The target is bacterial NAD(P)H-dependent oxidoreductase subunit E: MPEEFTDKRKQAFEAEFKKMLRHYPNKQAAVLPSLRLFEKHFRYNDEDSCEYIAGLLGLSPAKIYGVLSFYTHYNSKHHGKYRIMVCMTLPCALMGAKSIVEYLKEKLEIDVGERTEDGKFSLEKVECLAACNKAPMMQINDHYYYHLTPEKIDQILEKLE

The starting design is an 87-residue minibinder: GAEETERRAERLIEEISRELARPVSPRERHQLEYLRERVRELLERLRELMRNGGSPEEIRHIRERLVAAEVDLENGYYIAAIWNINN

Predicted complex (target, then binder):
Amino acid sequence: MPEEFTDKRKQAFEAEFKKMLRHYPNKQAAVLPSLRLFEKHFRYNDEDSCEYIAGLLGLSPAKIYGVLSFYTHYNSKHHGKYRIMVCMTLPCALMGAKSIVEYLKEKLEIDVGERTEDGKFSLEKVECLAACNKAPMMQINDHYYYHLTPEKIDQILEKLE
Amino acid sequence: GAEETERRAERLIEEISRELARPVSPRERHQLEYLRERVRELLERLRELMRNGGSPEEIRHIRERLVAAEVDLENGYYIAAIWNINN
Repeated sequence: MPEEFTDKRKQAFEAEFKKMLRHYPNKQAAVLPSLRLFEKHFRYNDEDSCEYIAGLLGLSPAKIYGVLSFYTHYNSKHHGKYRIMVCMTLPCALMGAKSIVEYLKEKLEIDVGERTEDGKFSLEKVECLAACNKAPMMQINDHYYYHLTPEKIDQILEKLE
Repeated sequence: GAEETERRAERLIEEISRELARPVSPRERHQLEYLRERVRELLERLRELMRNGGSPEEIRHIRERLVAAEVDLENGYYIAAIWNINN
């Protein structure tokens, strides 16, 4: 359950949810719109939010999980809690940024443009001209990391809880 | 009825085609083109049910899928519309 899921913000969500639900012909049709609305208010969905939404709709949590899995497969723009952006400008690519991207894909078990199943990480390629002399490099949210190696990546990700 | 459901599917295909005529991202274009093809397939299924005496429950289910997808399309929820057309 996201930290933003407070009693006050829950009330705002449920008011909008109730209004949204009137437009759908049945509860099953509203599953994915409900997940999108929850994400709008609270940033992401997890097992606890799926169980909460299942309770509101009167559906099994397994139904909600199936729809969420389908939705996350299609939503490549969906960023994780930690948005990993690897610099892929030509100088950075020559310094081994491609190997860093492949390492992250294998370690996180996602492709570029995807988010991990737990919503913790997402992976992107970006262009960054300002720091190519410190390549390979990546940005995670607002923090920059330089001279990357697999070992250094492991240390960085371990500290991101 | 079945004939009303058929008209609804035809209108939904026209609505999707109008969205495709607007400036949309390549990802949105792919989603809308896929959605349109799935609605065409659902329309063909409906027409088979009409020819073969399909149950009112099956036709009602198709109508509900179309209605849900229309609401999703109005809100720009193309992935949700795809899900509701397929299920």

The site is mostly helical. At one end, binder helix 3 lays Glu64, Val67 and Ala68 against target Pro25, and Val71 against target His23 and Tyr24. Binder Glu64 and Asp72 hydrogen-bond to target Asn26 and Tyr24, respectively. Binder helix 4 brings Ile79, Ala80 and Trp83 onto a hydrophobic patch of target Leu32, Val67, Phe70, Tyr71 and Tyr74. Between the two helices, binder Tyr77 rests on target Arg36. All structures and outcomes here are model predictions, not experimental results. Each variant is compared with the best design so far, which I call the template.

With D72Y+A80W introduced, predicted affinity falls. In the template, binder Asp72 hydrogen-bonds to target Tyr24, and the small Ala80 sits against target Leu32. Two bulky rings may be hard to accommodate there, but the variant has no reliable pose, and neither replacement can be blamed alone.

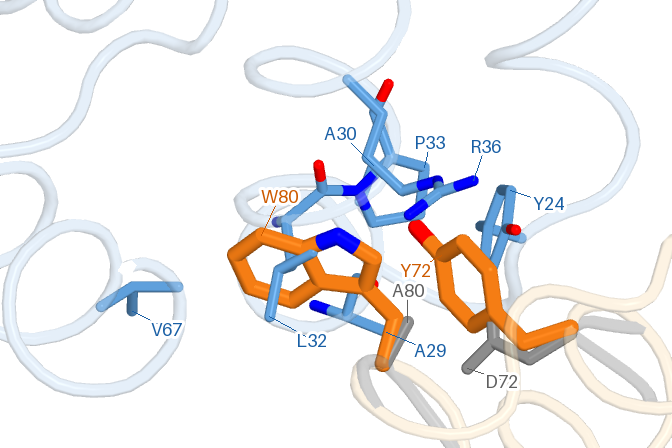
D72Y+A80W overlaid on the template, with old side chains gray, new ones orange and target residues, including Tyr24 and Leu32, blue. These views use one predicted model apiece and draw its polar contacts as dashes; a bond that most other predictions lack is treated as absent in the text.

The short version for A68V+Y77E is likely worse binding. Binder Ala68 lies against target Pro25, where a branched valine might crowd the fit. Glutamate at binder position 77 could in principle pair with target Arg36, but no dependable complex emerges to show that.

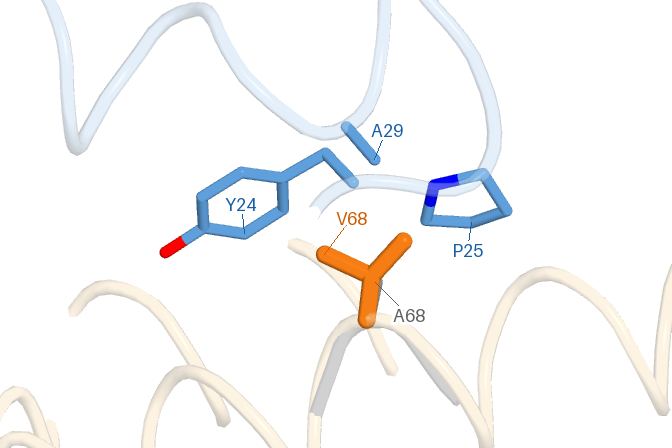
A68V overlaid on the template near target Tyr24, Pro25 and Ala29.

A68E+N75V probably makes a worse binder. It puts a charge where binder Ala68 meets the nonpolar ring of target Pro25, and replaces binder Asn75, which only grazes target Tyr24. Both larger residues tried at 68 accompany losses, which suggests limited room, though neither comes alone or gives a trustworthy pose.

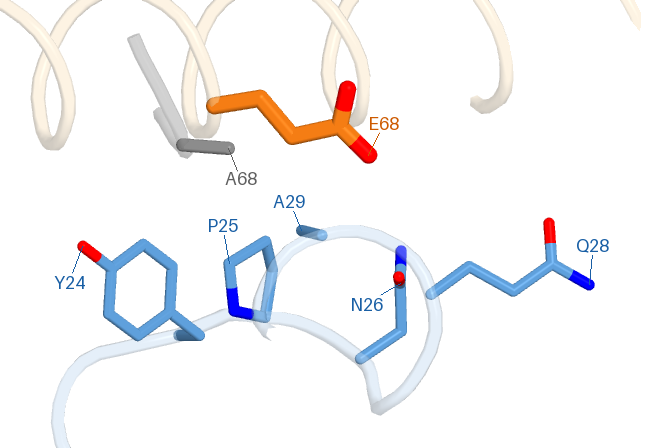
A68E overlaid on the template near target Tyr24, Pro25 and Asn26.

R27E+D72N is predicted to reduce affinity. Binder Arg27 makes only glancing contact with target Tyr74, while Asp72 has its hydrogen bond to target Tyr24. Asparagine keeps aspartate's size but is a weaker acceptor, which could matter. So could the charge reversal at 27, and the variant's placement is too uncertain to tell.

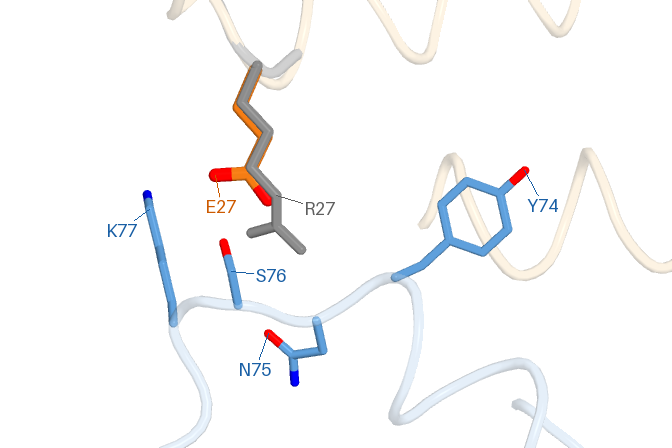
R27E overlaid on the template near target Tyr74, Asn75 and Lys77.

The N84K variant should bind far less tightly than the template. Binder Asn84 nestles against target Ala29 and hydrogen-bonds to its backbone. With lysine there, no convincing pose is found. This is a single replacement, so the cost belongs to position 84, presumably because a long, charged side chain cannot reproduce the short amide's geometry.

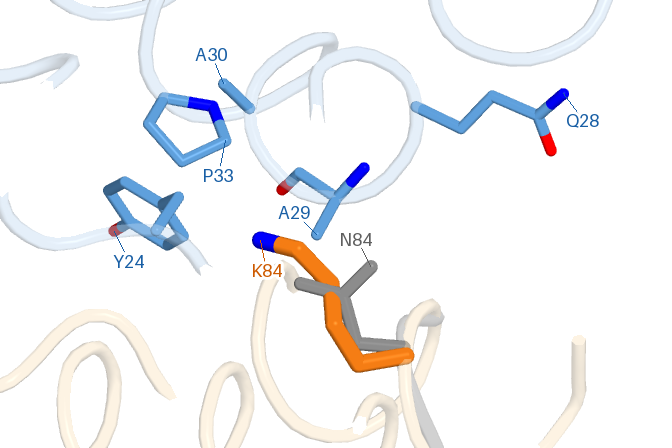
N84K overlaid on the template near target Gln28, Ala29 and Ala30.

With P26E+R27W, computed affinity rises. Where binder Arg27 hardly reaches the target, Trp27 lies against target His78 and His79 and hydrogen-bonds to the latter. Binder Gln31 also gains a hydrogen bond to target Tyr74. Position 26 has no consistent contact before or after, so the broad indole ring is the likelier contributor, though it is not tested alone. Both replacements enter the template.

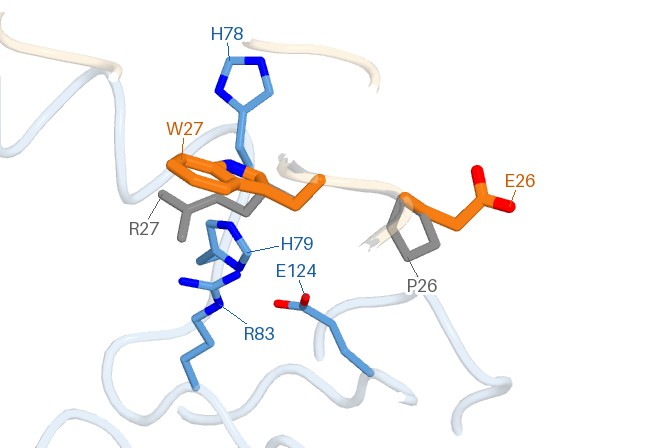
P26E+R27W near target His78 and His79, with the earlier binder overlaid on the new pose.

For I82S, the short answer is likely much worse binding. Binder Ile82 only brushes target Tyr74, and the variant cannot be placed reliably, so the contacts do not explain the size of the loss. Isoleucine may support helix 4 in a way that small, polar serine cannot.

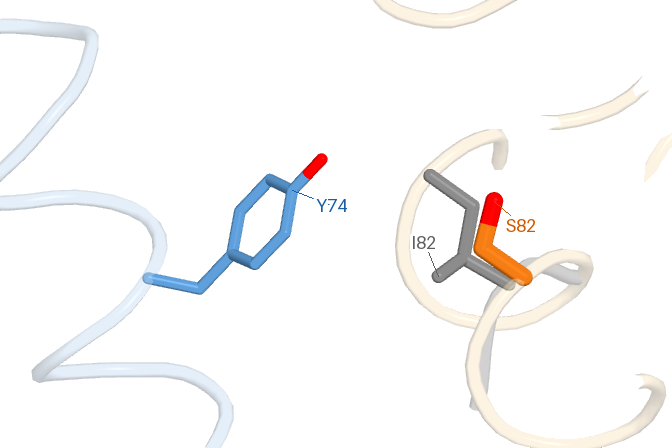
I82S overlaid on the template beside target Tyr74.

D72I+A80W is probably a far worse binder. Isoleucine cannot make binder Asp72's hydrogen bond to target Tyr24, and tryptophan needs much more space than Ala80 occupies against target Leu32 and Pro33. There is no credible pose, and the two possible costs again cannot be separated.

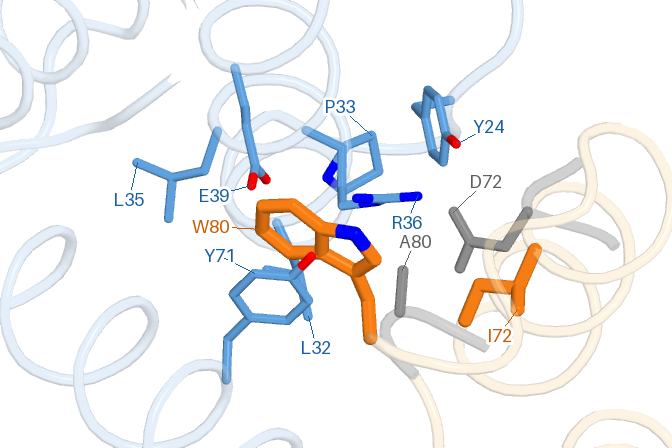
D72I+A80W overlaid on the template near target Tyr24, Leu32, Pro33 and Arg36.

Y77T is modelled as an affinity-enhancing replacement. Binder Tyr77 touches target Pro33 and Arg36, whereas Thr77 keeps only Arg36. The hydrogen bond from binder Gln31 to target Tyr74 disappears too, so the contacts do not account for the gain. Perhaps a compact residue suits this loop better. Thr77 is carried forward.

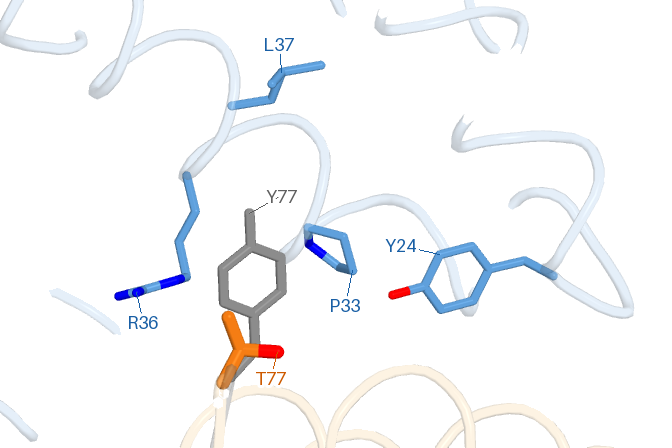
Y77T with target Tyr24, Pro33, Arg36 and Leu37.

H30Q+I79L should bind much more weakly than the template. Binder His30 just skims target His78, but Ile79 sits among target Leu32, Phe70, Tyr71 and Tyr74. Leucine is similarly hydrophobic but branches farther from the backbone, so it may fit this cluster poorly. With two replacements and an uncertain pose, that is tentative.

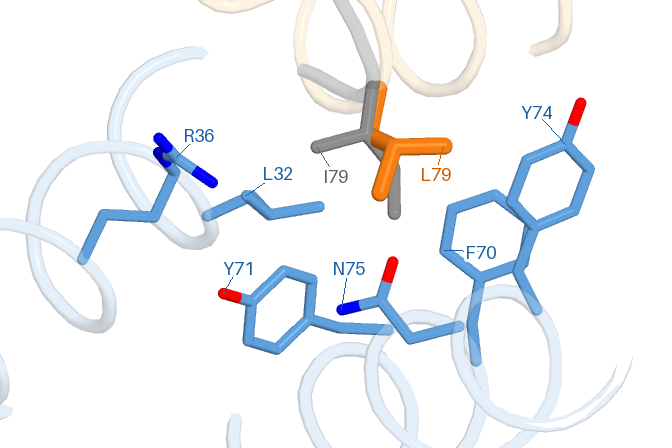
I79L with target Leu32, Phe70, Tyr71 and Tyr74.

With V67T+A80G, predicted affinity drops. Binder Thr67 still meets target Pro25, as valine does. Gly80, however, scarcely reaches target Leu32, where alanine contacts both Leu32 and Pro33. Lost packing, a more flexible helix or the added polarity at 67 could each contribute.

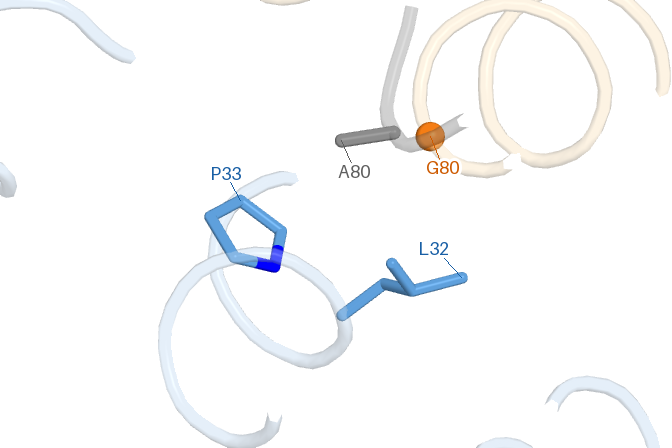
A80G with target Leu32 and Pro33.

In short, Q31N+A80D likely binds far better. Binder Asn31 keeps glutamine's contact with target Tyr74 and adds a hydrogen bond to it. Binder Asp80 gives up alanine's contact with target Pro33, stays against Leu32 and forms a salt bridge with Arg36. Both short polar side chains seem well placed for partners at the rim of the hydrophobic patch. Their shares of the gain are unknown, and both join the template.

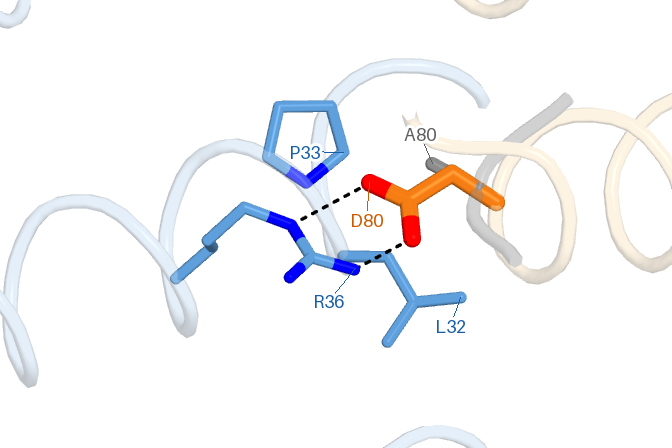
A80D with target Leu32, Pro33 and Arg36.

E26R+D72M probably gives a much worse binder. Binder Glu26 lies near the like charge of target Glu114, so arginine might ease a repulsion, but methionine removes the carboxylate that bonds to target Tyr24. No reliable pose results. Every variant lacking binder Asp72 loses, which suggests that it matters, although each carries a second replacement.

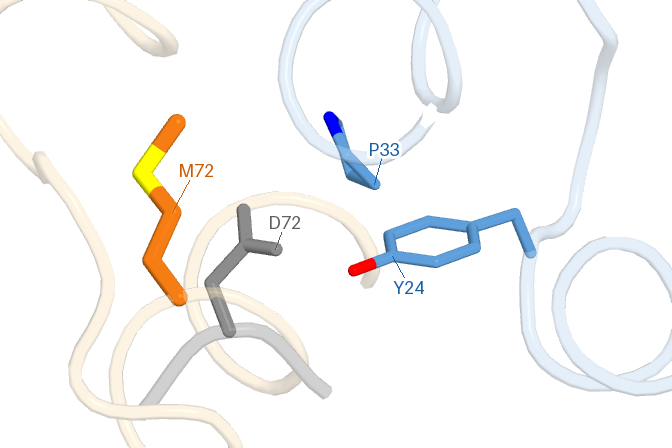
D72M overlaid on the template near target Tyr24 and Pro33.

H30I+I79L is predicted to reduce affinity sharply. Binder His30 is again marginal, now grazing target Tyr74, while Ile79 contacts target Phe70, Tyr71 and Tyr74. The new pose is unresolved. Leu79 is the natural suspect, but position 30 has changed alongside it both times.

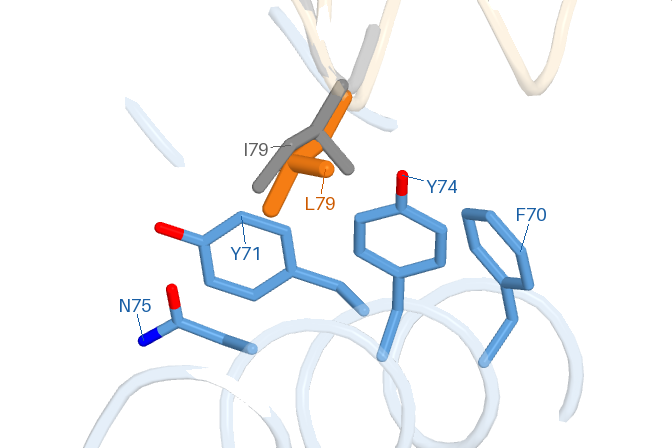
I79L overlaid on the template near target Phe70, Tyr71 and Tyr74.

The D80F variant should bind far less tightly than the template. Binder Phe80 spreads over target Leu32, Pro33, Arg36 and Tyr71, and binder Trp27 picks up target His79, but the salt bridge to Arg36 is gone. This single replacement suggests that the charge pair is worth more here than wider nonpolar contact, though the ring's bulk may also carry a cost.

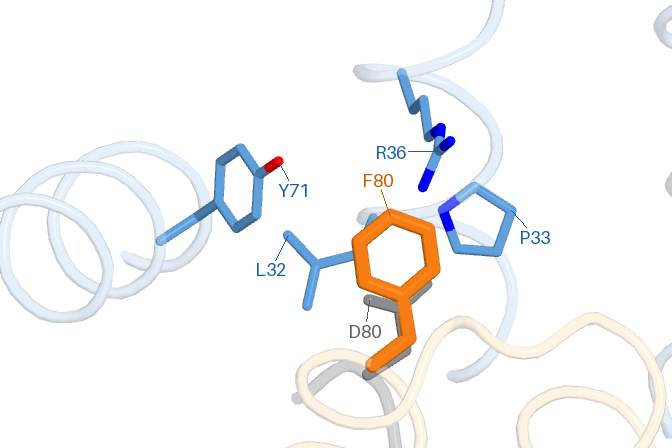
D80F with target Leu32, Pro33, Arg36 and Tyr71.

With V67M+I79L, computed affinity falls steeply. Binder Met67 retains the contact with target Pro25, but Leu79 holds only target Tyr71, losing Phe70 and Tyr74. Binder Trp27 and Asn31 also stop packing against Tyr74. Leucine is never tested alone, but all three variants containing it lose heavily, which points to isoleucine's shape as important.

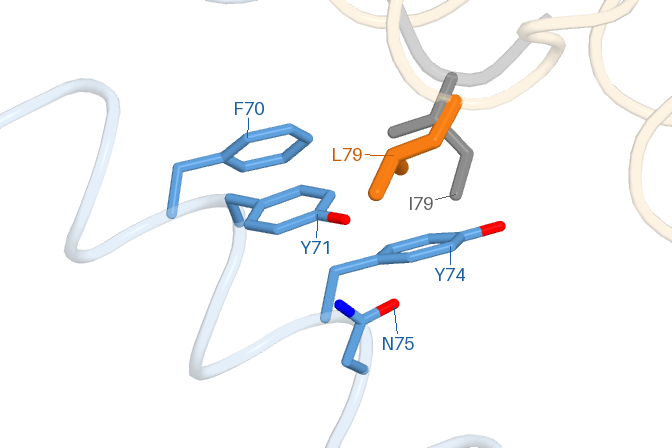
I79L with target Phe70, Tyr71, Tyr74 and Asn75.

The best design overall carries P26E+R27W+Q31N+Y77T+A80D and is predicted to bind far better than the start: GAEETERRAERLIEEISRELARPVSEWERHNLEYLRERVRELLERLRELMRNGGSPEEIRHIRERLVAAEVDLENGTYIDAIWNINN

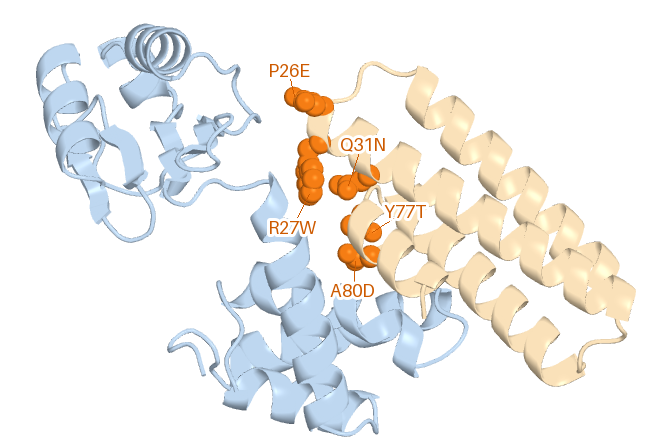
The final complex, with the target pale blue, the binder pale orange and side chains that differ from the start as orange spheres.

The predictions favor a closely fitted hydrophobic center bordered by short polar side chains. Binder Ile79 covers target Phe70, Tyr71 and Tyr74, while binder Trp83, which is never varied, covers target Leu32, Val67 and Phe70. Around them, the favored binder residues are Asp80 for target Arg36, Asn84 for the Ala29 backbone, Asp72 for Tyr24 and Asn31 for Tyr74. The models also favor a compact threonine at binder position 77 and, as part of a pair of replacements, tryptophan at 27, which ends up against target Tyr74 and His78. Binder Glu64, Val67, Ala68 and Val71 hold the target stretch from His23 to Asn26.

The clearest things to avoid in the binder are lysine at 84, serine at 82 and phenylalanine at 80. Paired replacements argue, less directly, against leucine at 79, larger residues at 68, glycine or tryptophan at 80, and giving up the aspartate at 72.